Side-chain substitutions in a minibinder against a DinB-like protein

The target, a DinB-like domain-containing protein from Bacteroidota: MSLVGAAKNEILVVVNQALLDFNHINSESWNEKPNPNQWSRKELLGHLIDSASNNLRRLIVGQYEQGTKIVYHQDEWVSYQNYQEMDIDDLKMLWKLMNEQIARVIGRIPQSKLDNTCDTGKAGVEIHNLVYFIEDYIVHLNYHLKQINDPNFNTHK

The starting binder, 66 residues long: MDAMTFFALLRLMYRNGPSEEELKELARAVASKMPPEERKEFLEFFRRMLRLAERYERRDRRRDDD

Co-folded model of the target and the binder:
Amino acid sequence: MSLVGAAKNEILVVVNQALLDFNHINSESWNEKPNPNQWSRKELLGHLIDSASNNLRRLIVGQYEQGTKIVYHQDEWVSYQNYQEMDIDDLKMLWKLMNEQIARVIGRIPQSKLDNTCDTGKAGVEIHNLVYFIEDYIVHLNYHLKQINDPNFNTHK
Amino acid sequence: MDAMTFFALLRLMYRNGPSEEELKELARAVASKMPPEERKEFLEFFRRMLRLAERYERRDRRRDDD
């Protein structure tokens, strides 16, 4: 199976399993912050939405431009999105649909475009190709889902 | 061997919690059943993905460390 086919399928597998796992987290636990300076579970899920949004942009723009700078500042994004005030079922649905869309886009990327690049450097130049963005997206997804689903989330500092 | 195998191993790491060293041992065991050419490619892919995972661990530690 190709990288893009495998990545598409893996994103869908991870998302479907996570939605089942989320059923074990009550609504109060979604809003709790471990301390004032750390994101709640809602804000972490929102960060995954922002990751989907910005990486979808990289994966699309990277198919028709080279080296385009596409960066984002995650703290400002989460702050301005105000995920804490969202209904959790709406947040879950938005996250699900964003991931289904990025998976669909990934699965259609021609092999000939995988070496195309974007620049992700916030303070300078950091060039990566589309393979990097696909692989990194899945790692980042798994990493933060572990945090959200950690039953000891609110006991960590 | 291919990206599907690594993505499954990555998911196992995050869900079932084997240590990084246990995951490396599992990856080597899987690789030992492959033809040598496929083995090298698989292990290079595995190392690349593991470095990405370690980078996120370091960033969150610096960012969320109290």
């Amino acid at each position: 199976m190709s990288l893009v086919g495998a990545a598409k399928n893996e994103i869908l597998v991870v998302v479907n399993q996570a939605l089942l796992d989320f059923n074990h987290i009550n609504s109060e636990s979604w809003n709790e912050k471990p301390n004032p300076n750390q994101w709640s579970r809602k804000e972490l899920l929102g960060h995954l939405i922002d990751s989907a949004s910005n990486n979808l942009r990289r994966l699309i723009v990277g198919q028709y431009e080279q080296g385009t700078k596409i960066v984002y500042h995650q703290d400002e994004w989460v702050s301005y999105q105000n995920y804490q005030e969202m209904d959790i079922d709406d947040l879950k649905m938005l996250w699900k649909l964003m991931n289904e869309q990025i998976a669909r886009v990934i699965g259609r990327i021609p092999q000939s475009k995988l070496d195309n690049t974007c620049d992700t450097g916030k303070a300078g130049v950091e060039i990566h190709n589309l393979v990097y963005f696909i692989e990194d997206y899945i790692v980042h997804l798994n990493y933060h889902l572990k945090q959200i689903n950690d039953p000891n989330f609110n006991t960590h500092k | 061997m291919d990206a599907m195998t690594f993505f499954a191993l990555l998911r196992l790491m995050y869900r079932n919690g084997p240590s990084e060293e246990e995951l490396k041992e599992l990856a080597r065991a899987v690789a030992s059943k492959m033809p040598p050419e496929e083995r090298k490619e698989f292990l290079e892919f595995f190392r690349r993905m593991l470095r990405l995972a370690e980078r996120y661990e370091r960033r969150d530690r610096r960012r969320d460390d109290d």

The site is mostly helical. Binder helix 1 lies against target residues from M1 to D21 and from I138 to K146, while helix 3 follows the stretch from Y132 to Q147. All structures and binding outcomes here are computed predictions, not measurements. Each mutant is made from, and compared with, the best design so far, called the reference. Substitutions are always in the binder.

1. The F7->M, L10->Q mutant's predicted affinity for the target decreases sharply. In the reference, the F7 ring sits among target L3, A6, A7, E10 and I138, with L10 beside it against I138 and V139. The mutant cannot be placed reliably on the target. Exchanging a ring for a flexible chain, and a leucine for a polar amide, probably weakens this largely nonpolar patch.

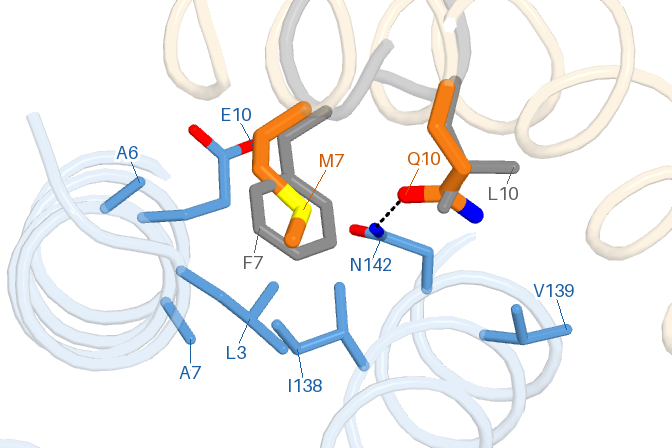
F7->M and L10->Q near target L3, A6, A7, E10, I138 and V139, with old side chains gray, new ones orange and target residues blue. Throughout, dashed lines are the polar contacts of just the one model drawn; the text counts only contacts that most of the models share.

2. Predicted binding after R15->F and D60->N is worse than that of the reference. In helix 1, R15 rests against target Q17 and forms a salt bridge with D21; phenylalanine gives up both and touches L145 instead. In helix 3, N60 keeps the aspartate's hydrogen bonds to target Y143 and Q147. The lost charge pair is the likelier cause, although neither substitution is tested alone.

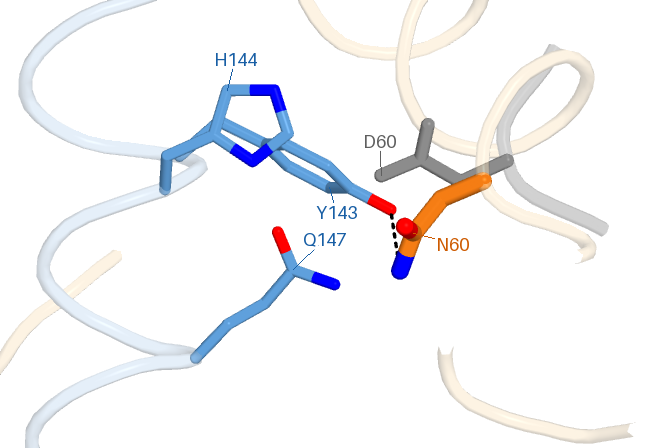
D60->N with target Y143, H144 and Q147.

3. Modeling suggests that, with R55->K and D65->R, the binder gains affinity. Lysine preserves the arginine's hydrogen bond to target Y132 and salt bridge with D136. Position 65, at the end of helix 3, makes no lasting contact before or after. The contacts do not explain the gain, though added positive charge might suit the site's acidic residues. This mutant becomes the reference.

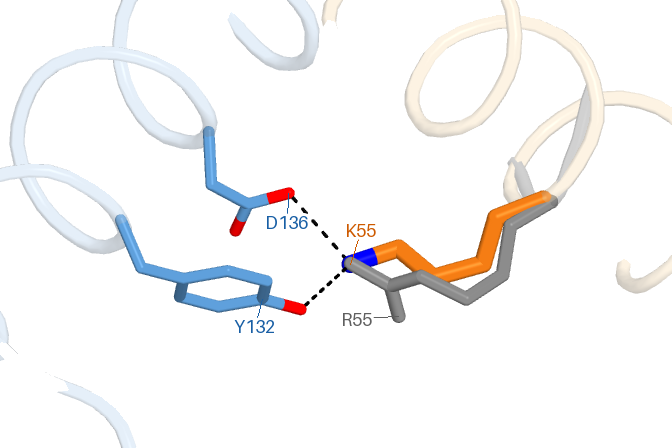
R55->K with target Y132 and D136.

4. By the model's reckoning, the M4->S, D66->S mutant is about as good a binder as the reference. M4, early in helix 1, leans on target M1 and A6, which the shorter serine only grazes. The terminal residue 66 has no stable contact in either form. The methionine's packing thus seems dispensable, but the reference is unchanged.

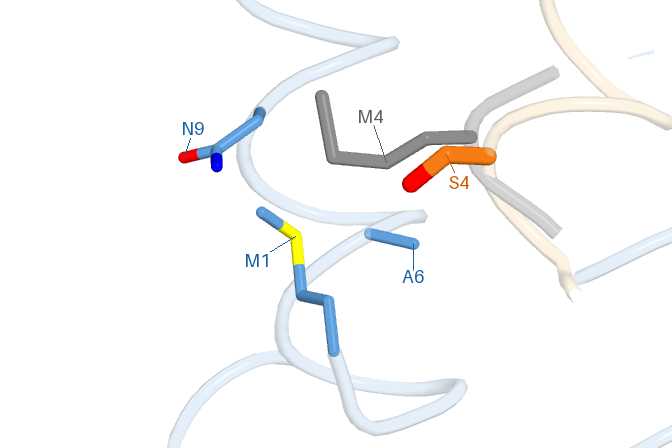
M4->S with target M1, A6 and N9.

5. With Y56->F and E57->M, the binder is predicted to hold the target more tightly. F56 retains the ring's contacts with target D136, V139, H140 and Y143, while the tyrosine's hydrogen bonds, including one to D136, disappear. M57 settles against target Y143, which glutamate hardly reached. Binder R11, R63 and D64 gain packing against target E10, W39 and Q38, respectively, and F45 leaves E135. A less polar surface plausibly suits V139 and the Y143 ring. Both substitutions enter the reference.

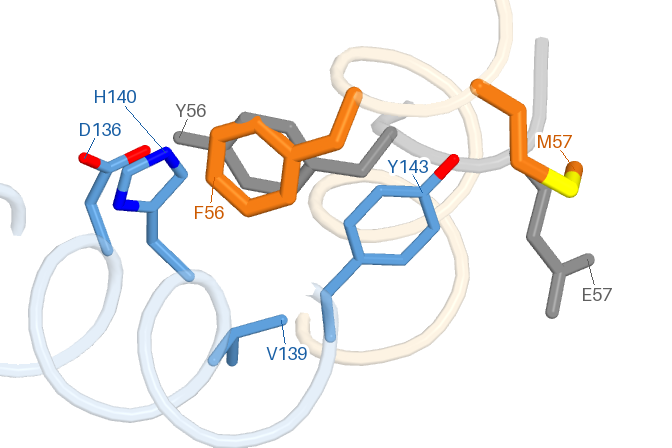
Y56->F and E57->M with target D136, V139, H140 and Y143.

6. Predicted affinity for the M49->N, F56->Y mutant goes down steeply. M49, in helix 3, spans target E135 and V139; asparagine hydrogen-bonds to E135 but loses V139. Y56 recovers its hydrogen bond to target D136, while binder D64 parts from Q38. New hydrogen bonds need not be a net gain, since polar groups must first give up their bonds to water.

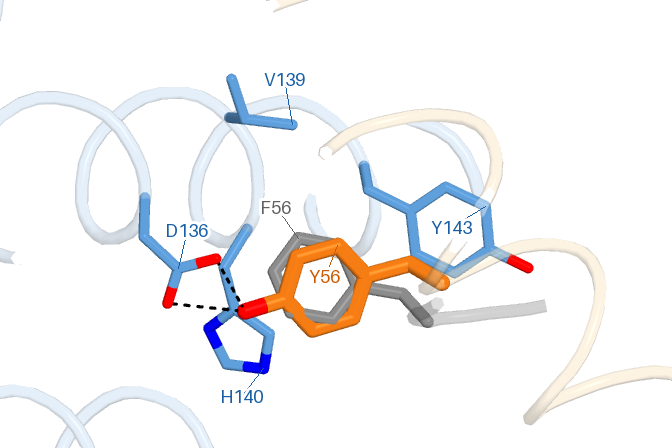
F56->Y with target D136, V139, H140 and Y143.

7. The F56->Y, D66->S mutant's computed affinity decreases greatly. Y56 again bonds to target D136, and here it also loses contact with V139. Residue 66 merely brushes target N37 in either form. Because D66->S was tolerated in mutant 4, the tyrosine is the probable cause: its hydroxyl may be costly to bury or may hold the ring in a poorer position.

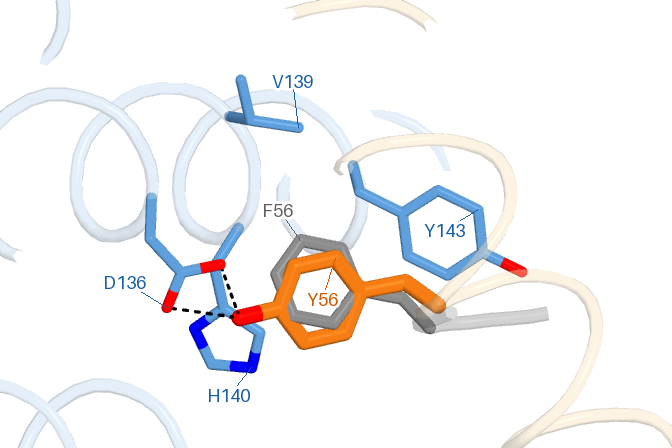
F56->Y with target D136, V139, H140 and Y143.

8. Modeled binding after F7->Y and F45->W is far worse than that of the reference. Y7 stays against target A6, A7, E10 and I138, but both it and binder A3 lose L3. In helix 3, W45 adds a hydrogen bond to target E135 where phenylalanine had no persistent contact. Either larger side chain could be responsible; a hydroxyl may fit poorly in the mostly nonpolar surroundings of position 7.

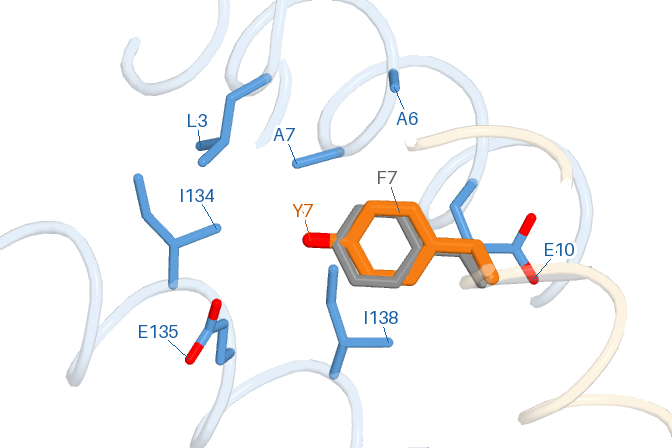
F7->Y with target L3, A6, A7, E10, E135 and I138.

9. Modeling suggests that R11->K and A53->L together cost the binder a great deal of affinity. R11, in helix 1, forms a salt bridge with target E10 and lies along E10, V13 and V14; lysine keeps only the bridge. L53, in helix 3, reaches target V139 and Y143 no better than alanine. Binder Y14 also loses K146, and M49 loses V139. Arginine's broad end may supply packing that lysine cannot, or the leucine may disturb its neighbors.

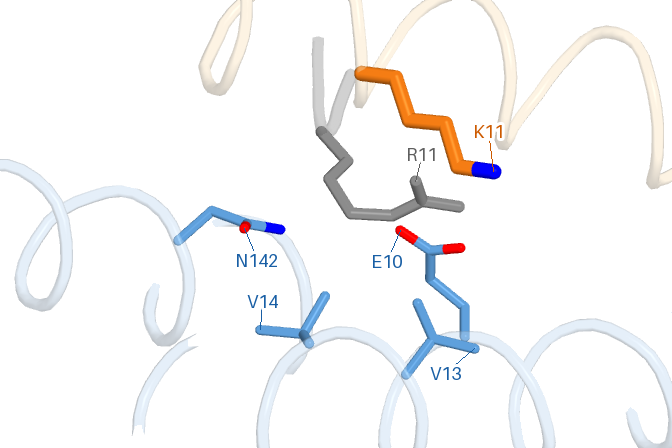
R11->K with target E10, V13, V14 and N142.

10. By the model's reckoning, the D2->F, L10->E mutant is a much weaker binder than the reference. F2, in the N-terminal loop, finds target S2, L3 and A6, where aspartate had no regular partner. L10 lightly touches target I138, V139 and N142, and glutamate keeps only the faint contact with N142. The binder shifts, with R11 losing its packing against target E10 and V13, and R15 leaving Q17. A charge facing nonpolar residues is a plausible cause.

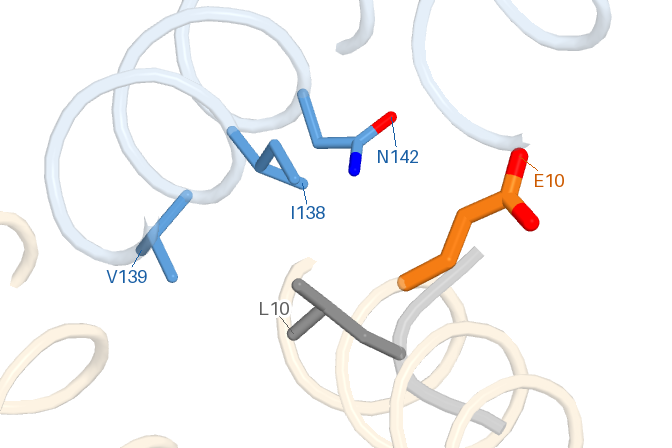
L10->E with target I138, V139 and N142.

11. With F45->M and M49->L, the binder is expected to hold the target more loosely. Position 45 stays essentially clear of the target. L49 loses the methionine's contacts with target E135 and V139, and binder F56 loses D136. New contacts, binder L10 against I138 and a hydrogen bond from R59 to H140, do not compensate. Like asparagine, leucine is shorter than methionine and may lack the reach needed here.

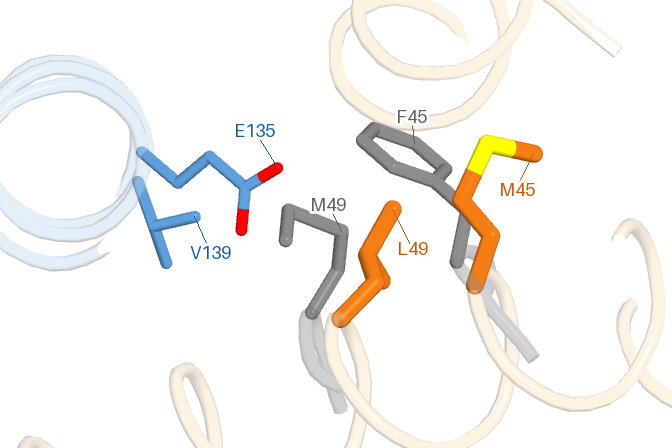
M49->L and F45->M with target E135 and V139.

12. Predicted affinity for the R48->D, F56->L mutant goes down drastically. In the reference, R48 of helix 3 pairs with target E135, and F56 covers D136, V139, H140 and Y143. The model finds no dependable arrangement for the mutant, so its contacts are unknown. Aspartate would put like charges together, and leucine lacks the ring's flat face; either could account for the loss.

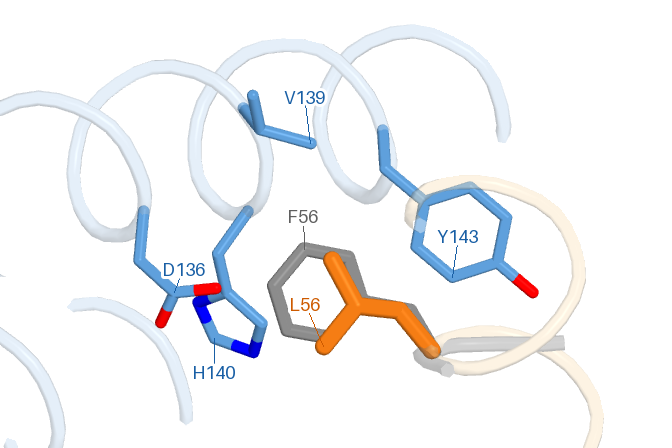
F56->L with target D136, V139, H140 and Y143.

13. The F7->L, R59->F mutant's modeled affinity decreases severely. The substitutions remove the ring lodged between target L3, A6, A7, E10 and I138, along with a helix 3 arginine that only skims Q74. Again, no trustworthy complex emerges. Together with mutants 1 and 8, this suggests that phenylalanine fits position 7 particularly well, although each replacement comes with a second change.

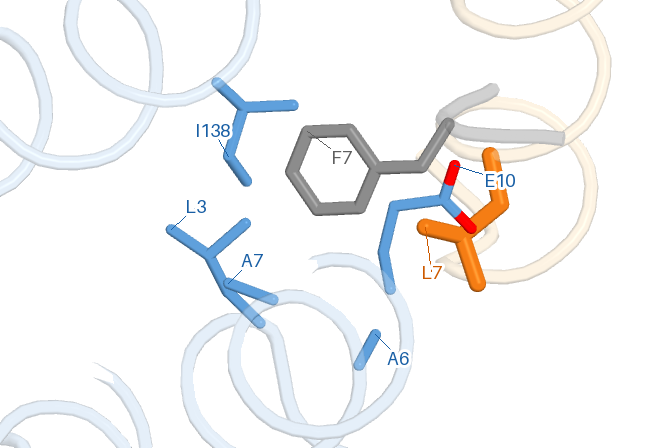
F7->L with target L3, A6, A7, E10 and I138.

14. Predicted binding after M4->S and A53->T is better than that of the reference. S4 trades the methionine's contact with target M1 for a slight touch on A6. T53 rests against target Y143, which alanine scarcely met. Binder Y14 gains V139, while R11 loses some packing against E10. Since M4->S made little difference in mutant 4, threonine probably supplies the gain by filling a small gap. Both substitutions are carried into the reference.

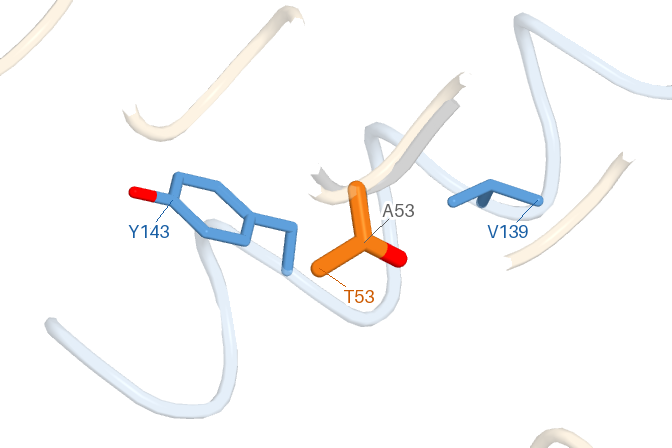
A53->T with target V139 and Y143.

15. Modeling suggests that, with Y14->I and F56->Y, the binder loses substantial affinity. The Y14 ring extends from helix 1 across target V139, N142, Y143 and K146, whereas isoleucine reaches only N142. Binder L10, R11 and R15 also lose target V139, V13 and Q17, respectively. Y56 bonds to target D136 as before. The large ring at 14 may seat the whole helix, but the suspect tyrosine at 56 obscures its contribution.

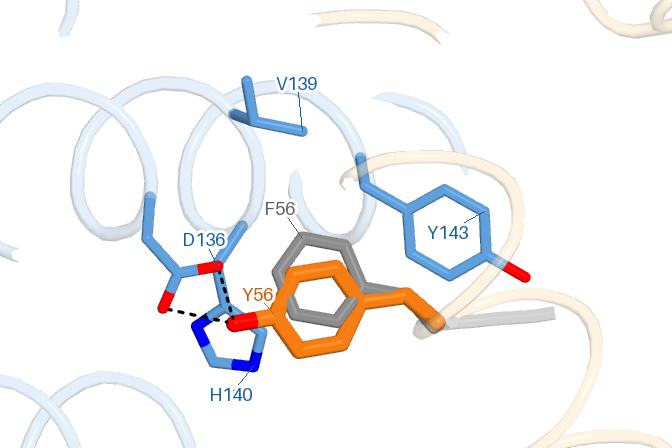
F56->Y with target D136, V139, H140 and Y143.

16. By the model's reckoning, the T53->V, F56->Y mutant is a weaker binder than the reference. Valine resembles threonine in shape, yet it leaves target Y143 and only grazes V139. Y56 regains its bond to target D136, while binder M49 loses V139, M57 loses Y143, and D60 loses its hydrogen bond to Q147. Helix 3 appears less well seated, but valine's share in this is uncertain.

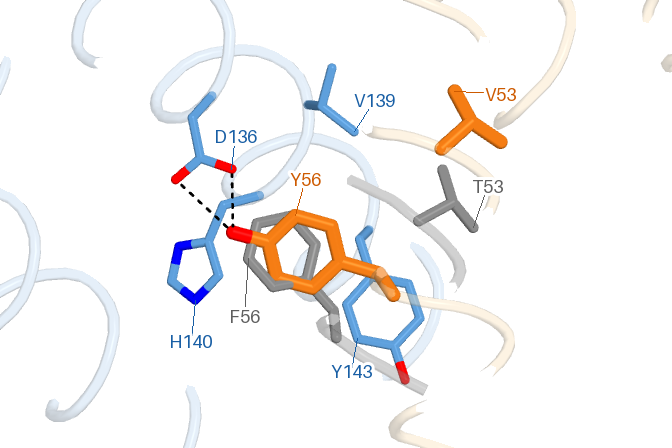
F56->Y and T53->V with target D136, V139, H140 and Y143.

17. With Y14->L and R15->E, the binder is predicted to hold the target far more loosely. L14 loses the tyrosine's broad packing and is left with a backbone hydrogen bond to target K146. E15 abandons target Q17 and D21, and its charge would repel the latter. Binder L10, R11 and T53 lose target V139, V13 and Y143, respectively. The pattern echoes mutants 2 and 15, suggesting that both the ring and the positive charge help.

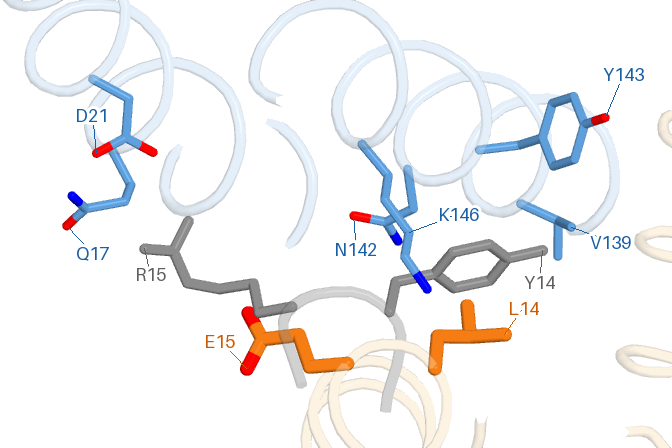
Y14->L and R15->E with target Q17, D21, V139, N142, Y143 and K146.

18. Predicted affinity for the M49->N, F56->Y mutant, now built on the reference containing S4 and T53, goes down steeply. This time N49 keeps target V139 and loses E135, while Y56 again bonds to D136. Binder F45 gains target E135 and R63 forms a salt bridge with D75, but Y14 loses V139, T53 loses Y143 and D64 loses Q38. As in mutant 6, asparagine seems unable to cover both of the methionine's partners.

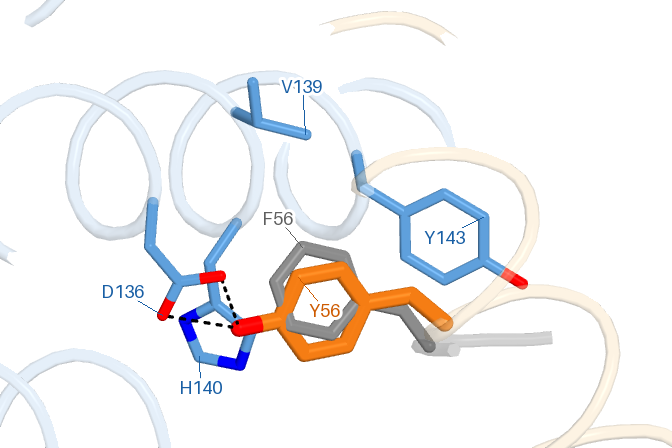
F56->Y with target D136, V139, H140 and Y143.

The best design overall is mutant 14, which carries M4->S, A53->T, R55->K, Y56->F, E57->M and D65->R. Its interface is modeled with confidence, and it is predicted to bind far better than the starting binder.

Final sequence: MDASTFFALLRLMYRNGPSEEELKELARAVASKMPPEERKEFLEFFRRMLRLTEKFMRRDRRRDRD

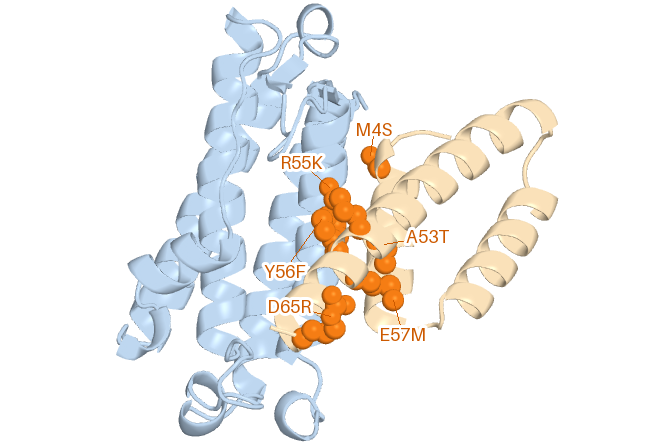
The whole final complex, with the target pale blue, the binder pale orange and side chains that differ from the start as orange spheres.

Because substitutions come in pairs, preferences at single positions remain inferences. The predictions favor close, mostly nonpolar packing around target V139 and Y143. Binder helix 3 supplies it through a long methionine at 49, leucine at 52, a small threonine at 53, phenylalanine at 56 and methionine at 57. Helix 1 adds tyrosine at 14, leucine at 10 and a phenylalanine at 7 that lies between target L3 and I138.

Around this center, the favored design meets target acids with positive side chains: binder R11 with E10, R15 with D21, R48 with E135 and K55 with D136. Binder D60 hydrogen-bonds to target Y143 and Q147, while positions 4 and 66 appear tolerant. The predictions argue against replacing the rings at 7 and 14, placing polar groups at 10, shortening 49, or putting acids at 15 and 48. Most consistently, they disfavor a return to tyrosine at 56, despite the hydrogen bond it offers to target D136.